The chemical problem at this site was how to cover greasy helical side chains while also satisfying the charged groups and exposed loop backbone beside them. The target was a STAS/SEC14 domain-containing protein from Candidatus Buchananbacteria, possibly a single domain of it.

Target sequence: MLTDFELLKTFSVSKQGEKIIKLVMFQGVTDVATNIRQAELIDQAINNVLINDNKFNGLVDLSALGPAAHYPSPKARQIYSDLVNQERLEKIAVIAPQLILRSIMHFIATKTMTNKPIKFFKDYNTALNWLMDKNETFLQIG

Starting 74-residue minibinder: MKKIELELPDPDDPQFQIFVDNLDKELGNADDEDLKGLIFEPKDGILKVIITSKLPKEFREVFNKIREKYLKNQ

Computed backbone of the complex, before any changes:
């Protein structure tokens, strides 16, 4: 079971320009308690870079995750749900090059976490281009 | 063409987490080209996992082991 210090090394959170909060995942975690704690630390890190009420977009980069990515547990999904459903968040792009991770995470996110516009991409540039597109009418996710 | 299907349980079911973690662990590093016969079909709040003859035999055998373990725990 990883400590908070070790868990803080499994991801990074930063701002990219004025409107994008970027989360990069380097490592998933194996047990439920640690999976939940990772989500709590991610939530704290994102809130620490949010310093005003301006709208923002999420960019989630899962491309560095290896096998055994350890999909979020039900409790972790609730933490992520509260985070992504805040009114300031407009839309989310997820980079997941691997078929299995992309397919399963897309299902988990849309089924259990959010109704916000969310799209999954194989590569960074396509994801970024979608986030920078101001026309959202065709991006409704059912 | 022969296919094998599995409807996954509700995502809040502990067996869902175990199944998807095992699937990713065993097959997650395979190239997309090698996984053409592995299909994820979300519909009506259920995720269906389908394998066809396009999936190489070694990966079909791995999937079937994971599926059988899942079915025994129901």
């Amino acid at each position: 079971m990883l400590t908070d210090f070790e868990l803080l090394k499994t991801f990074s959170v930063s701002k990219q320009g004025e409107k994008i909060i970027k989360l990069v995942m380097f490592q998933g975690v194996t047990d439920v308690a640690t999976n939940i704690r990772q989500a709590e630390l991610i939530d704290q890190a994102i809130n620490n870079v949010l310093i005003n009420d301006n709208k923002f977009n999420g960019l989630v980069d899962l491309s560095a995750l290896g096998p055994a990515a350890h999909y979020p547990s039900p409790k972790a999904r609730q933490i992520y749900s509260d985070l992504v459903n805040q009114e300031r968040l407009e839309k989310i792009a997820v980079i997941a090059p691997q078929l299995i991770l992309r397919s399963i995470m897309h299902f988990i996110a849309t089924k259990t976490m959010t109704n916000k516009p969310i799209k999954f991409f194989k590569d960074y540039n396509t994801a970024l281009n979608w986030l920078m597109d101001k026309n959202e009418t065709f991006l409704q996710i059912g | 063409m022969k296919k094998i299907e599995l409807e996954l349980p509700d995502p809040d079911d502990p067996q869902f987490q175990i199944f998807v973690d095992n699937l990713d662990k065993e097959l997650g590093n395979a190239d997309d080209e090698d996984l053409k016969g592995l299909i994820f079909e979300p519909k009506d709040g259920i995720l269906k996992v389908i394998i066809t003859s396009k999936l190489p035999k070694e990966f079909r055998e791995v999937f079937n082991k994971i599926r059988e373990k899942y079915l025994k725990n129901q």

Every structure and effect here was computed, and none was confirmed by experiment. Each mutant was built on the incumbent, the leading design at that point. Edits always refer to the binder.

## Mutant 1

D21K and L27F changed residues in the binder's first helix that only grazed the target, D21 at H70 and Y71, and L27 at I100. The pair appeared to impair predicted binding severely. F27 leaned on target I100, but K21 found no stable partner. Binder Q17 lost its hydrogen bonds to target Y71 and R77, which may have outweighed the gains.

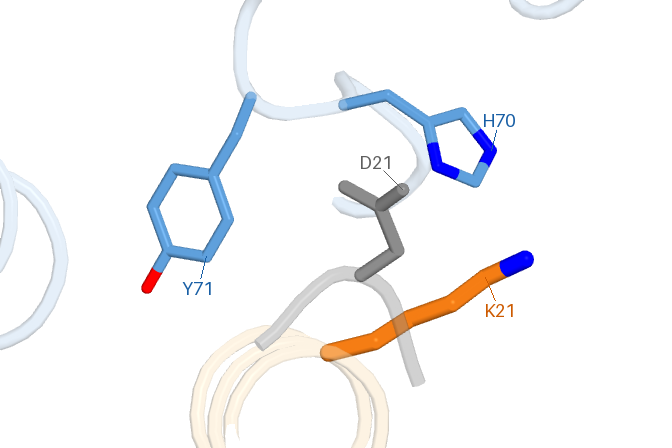
D21K beside target H70 and Y71, with the old side chain gray, the new one orange and target residues blue. In every panel, a dashed line is a polar contact in that particular model; the description keeps to bonds found in a majority of the models.

## Mutant 2

P11L changed a loop proline lying against target F107, K111 and T112, and D24S an aspartate hydrogen-bonded to target A68, A69 and Y71. L38M altered a contact with target I100, and I46H a glancing one with F107. For this variant, we'd expect stronger binding than the incumbent's, and all four edits were carried forward.

L11 nestled against target R77, F107 and I108, while S24 gave up the hydrogen bonds and rested on P67. M38 and H46 made only faint contact, and binder D32 gained a salt bridge to target R102. Leucine's longer reach plausibly helped, though no edit was isolated.

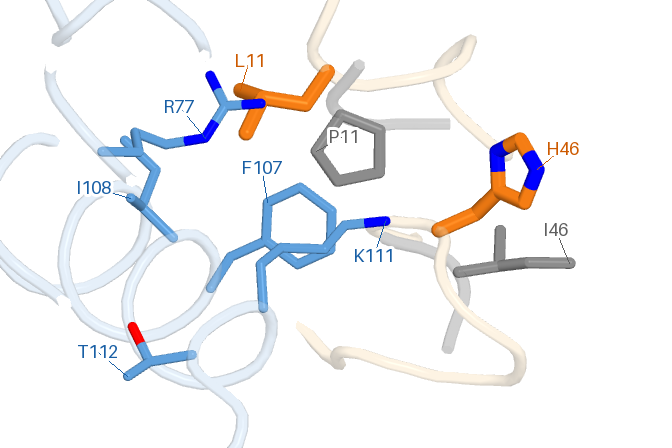
P11L and I46H with target R77, F107, I108, K111 and T112.

## Mutant 3

L11Y and L47W enlarged leucines touching target F107, while L23V and G28D changed residues near target I100. Introducing them sharply decreased predicted affinity. The binder docked differently, with Y11 over at target T30 and H70, and W47 stretching from A69 to I108. The larger rings may not have fitted the original arrangement.

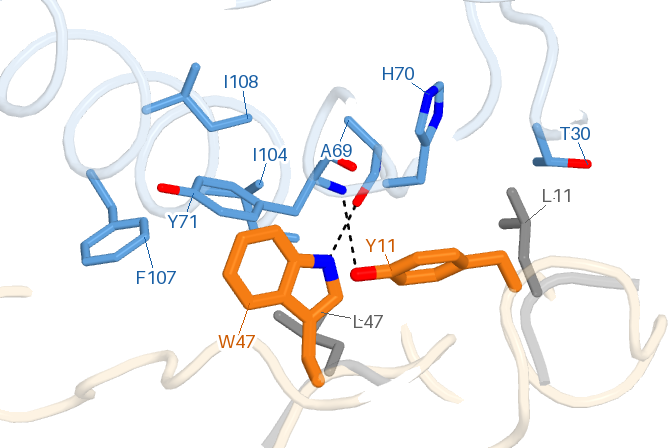
L47W and L11Y with target T30, A69, H70, Y71, I104, F107 and I108, the old binder overlaid on the new pose.

## Mutant 4

L11M, D12E, Q17E and L27S altered, respectively, contacts with target F107, R77 (a salt bridge), Y71 and, marginally, I100. On this prediction, they would make binding far weaker. The binder could not be placed reliably, so no new contacts explained the loss.

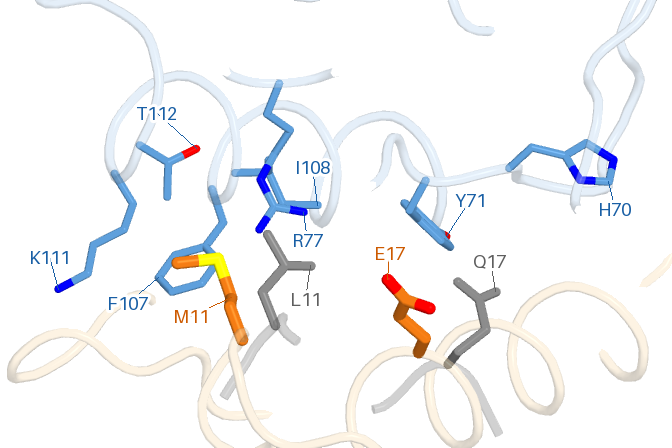
L11M and Q17E with target H70, Y71, R77, F107, I108, K111 and T112.

## Mutant 5

L11Y came with V20I, at a valine touching target Y71 and I104, and with L23F and L35I, at leucines on target I100. The set appeared to damage predicted binding badly, leaving no dependable pose. All remained largely hydrophobic, so shape may have been the problem.

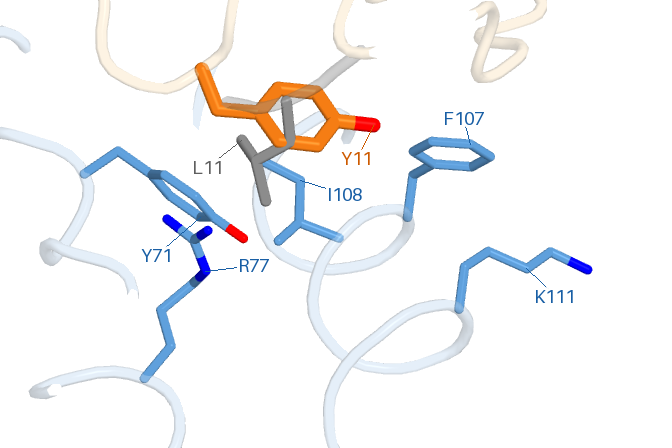
L11Y with target Y71, R77, F107, I108 and K111.

## Mutant 6

D12N neutralized the aspartate paired with target R77, and D21Y replaced one with no lasting target contact. Here we'd expect binding to be stronger than the incumbent's, and both edits were kept.

N12 merely brushed target P74 and R77, but Y21 lay against T30, A68 and H70. A broad ring can cover loop surface that a short carboxylate cannot, which probably outweighed the lost salt bridge, although the edits were not tested apart.

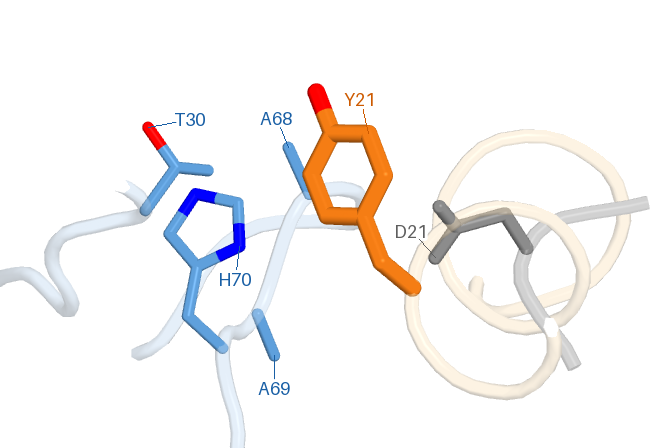
D21Y with target T30, A68, A69 and H70.

## Mutant 7

A30I enlarged a loop residue with no regular partner, and D32N removed a charge that now bridged target R102 and K122. Introducing them greatly lowered predicted affinity, and the docking became uncertain. Asparagine cannot form those salt bridges, a likely cost, though I30 could also have disturbed the loop.

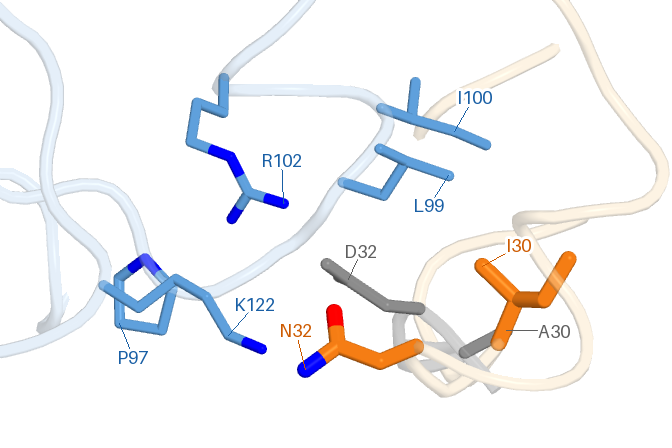
D32N and A30I with target P97, L99, I100, R102 and K122, the variant overlaid on the earlier pose.

## Mutant 8

L11Y replaced a leucine now touching target R77, F107, K111 and T112. N12H and G28A changed peripheral residues, and L35D a leucine covering target L99 and I100. On this prediction, binding would be much weaker. No trustworthy complex emerged, but a carboxylate would suit that oily pair poorly.

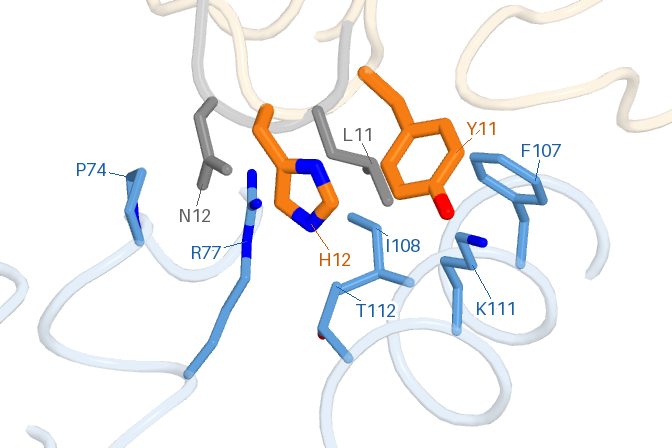
L11Y and N12H with target P74, R77, F107, I108, K111 and T112, the variant overlaid on the earlier pose.

## Mutant 9

L11V shortened the leucine on target F107. L23Y changed a contact with target I100, while G28F and H46Y altered residues skimming I100 and F107, respectively. These appeared to impair predicted binding heavily. The binder's placement was unresolved, leaving crowding by the added rings as only a guess.

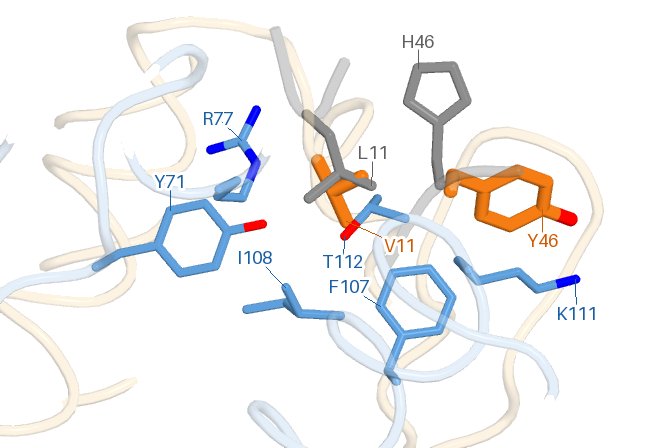
L11V and H46Y with target Y71, R77, F107, I108, K111 and T112.

## Mutant 10

L11W, P42L and L47V changed residues surrounding target F107, and Y21S removed the ring lying on target H70. For this variant, we'd expect far weaker binding than the incumbent's. No credible pose was found, perhaps because separate contact patches were disturbed at once.

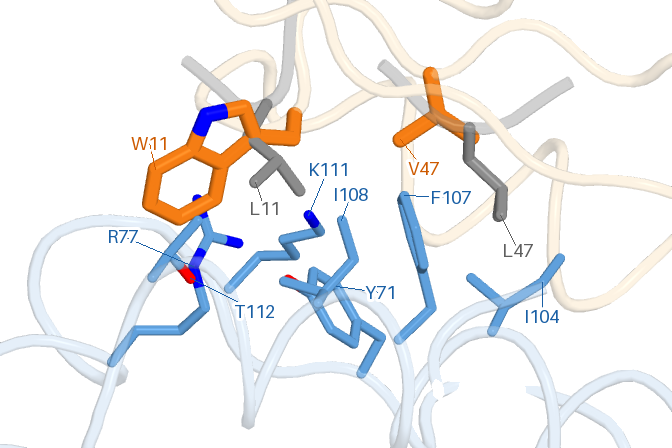
L11W and L47V with target Y71, R77, I104, F107, I108, K111 and T112.

## Mutant 11

L35I and M38Y altered residues against target I100, and P42L and L47K residues against target F107. Introducing them cut predicted affinity steeply. With the docking unsettled, no single edit could be blamed, though K47 might have been repelled by target K111.

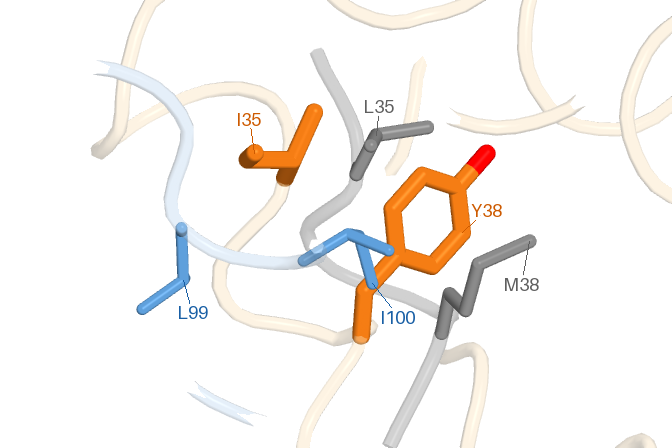
L35I and M38Y with target L99 and I100.

## Mutant 12

M38Y and F40H changed strand residues touching target I100, with F40 also covering S103 and I104. On this prediction, they would weaken binding greatly. The complex was too uncertain to read, but the more polar rings probably matched this greasy surface less well.

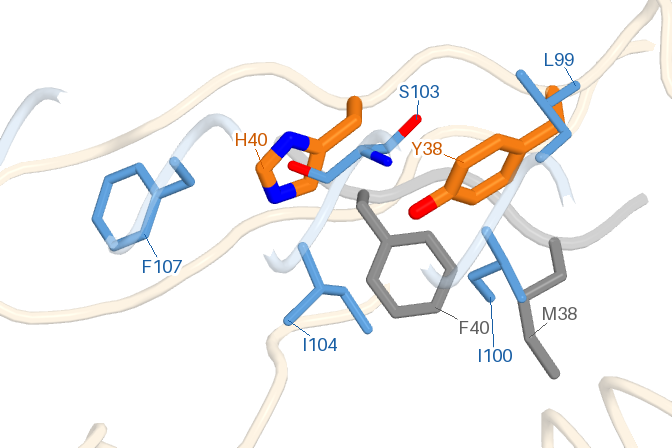
F40H and M38Y with target L99, I100, S103, I104 and F107.

## Mutant 13

D32E lengthened the acid bridging target R102 and K122. L23V changed a contact with target I100, and P42A and L47F contacts with F107. Together they appeared to hurt predicted binding severely.

The pose shifted, and E32 rested on target L99 without either salt bridge. F47 reached target T112, while binder L11 came off R77, F107 and K111. Keeping the charge was apparently not enough in this altered geometry.

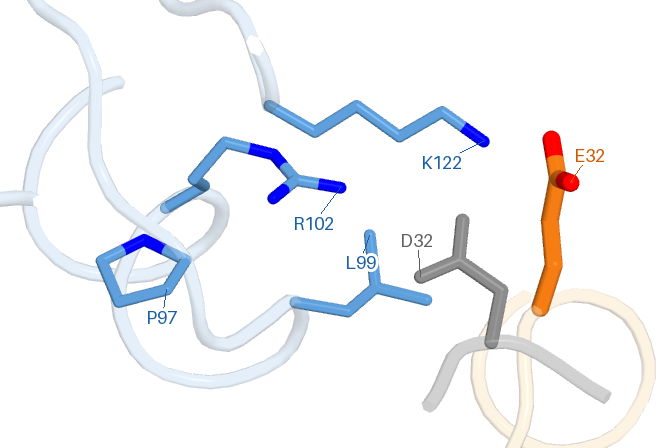
D32E with target P97, L99, R102 and K122.

## Mutant 14

L11M and F16S changed residues on target F107, with F16 also covering I108. N12E altered a light contact with target R77, and S24L a serine now hydrogen-bonded to target Y71. We'd expect much weaker binding than the incumbent's.

E12 formed a salt bridge to target R77, M11 touched Y71 and F107, and L24 met P67, I100 and L101. However, S16 lost touch with the target, and binder Q17 lost its hydrogen bonds. The new contacts probably could not repay those losses.

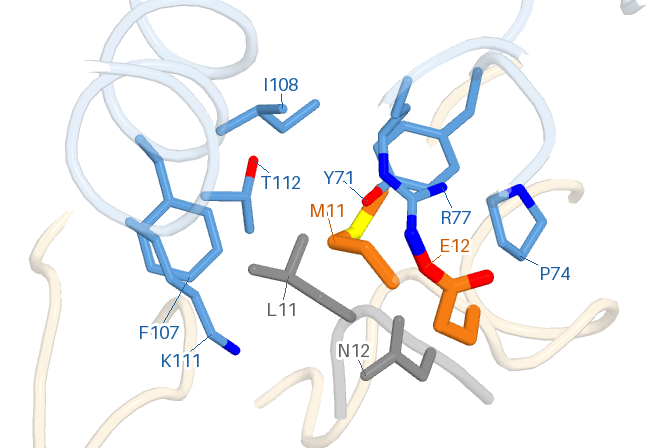
L11M and N12E with target Y71, P74, R77, F107, I108, K111 and T112.

## Mutant 15

N12R and G45P changed residues skimming target R77 and K111, respectively, while L23V and L47D replaced leucines on target I100 and F107. Introducing them decreased predicted affinity. D47 stayed against target F107 and paired with K111, perhaps softening the loss. But V23 hardly reached target I100, P45 made no lasting contact, and binder D32 lost target R102.

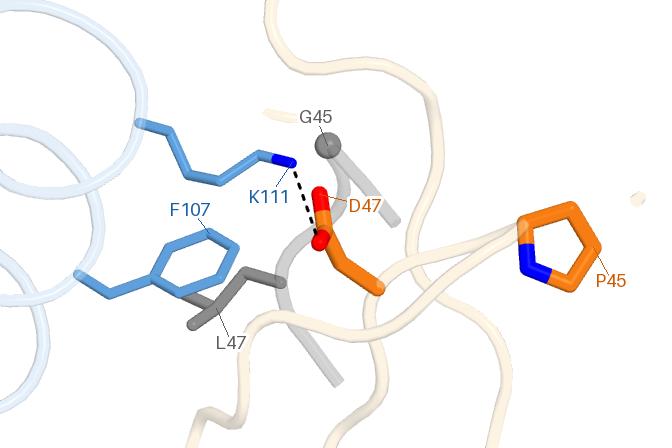
L47D and G45P with target F107 and K111, the old binder overlaid on the new pose.

## Mutant 16

L11Y and L35F put rings in place of the leucines on target F107 and on target L99 and I100. On this prediction, binding would be far weaker. No reliable pose remained, and either ring may have been too bulky.

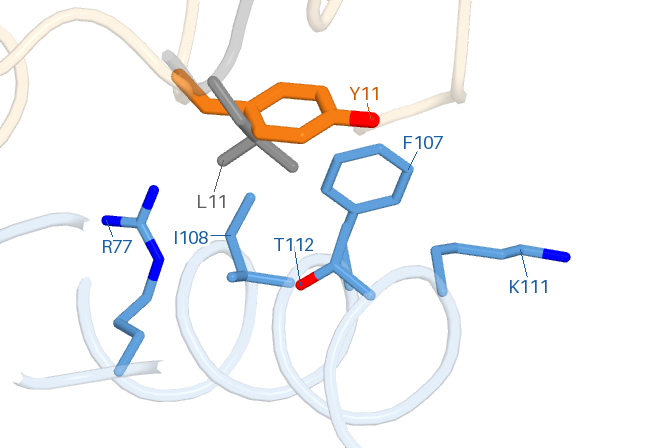
L11Y with target R77, F107, I108, K111 and T112.

## What the target wants

The best design was mutant 6, carrying P11L, D12N, D21Y, D24S, L38M and I46H. Its interface was modelled confidently, and its predicted binding was far stronger than the starting design's.

Final sequence: MKKIELELPDLNDPQFQIFVYNLSKELGNADDEDLKGMIFEPKDGHLKVIITSKLPKEFREVFNKIREKYLKNQ

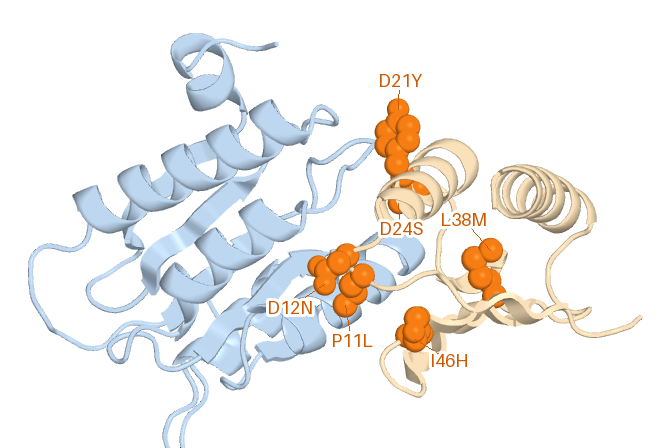
The final complex, target pale blue and binder pale orange, with side chains that differ from the start as orange spheres.

The predictions favored close-fitting nonpolar cover for the target's helical surface. Binder L11, F16, P42 and L47 surrounded target F107, while L23, L35, M38 and F40 covered I100, and V20 met I104.

Along the target's loops, they favored an aromatic ring at binder position 21 against H70, and polar Q17 and S24 hydrogen-bonding to Y71. A short acid at binder position 32 suited target R102 and K122, whereas the salt bridge from position 12 to target R77 proved dispensable.

The predictions argued against extra bulk at binder positions 11 and 35, shrinking F16 or L23, polar replacements in the hydrophobic core of the interface, and altering D32. Because edits always came in groups, these cautions remain inferences about individual positions.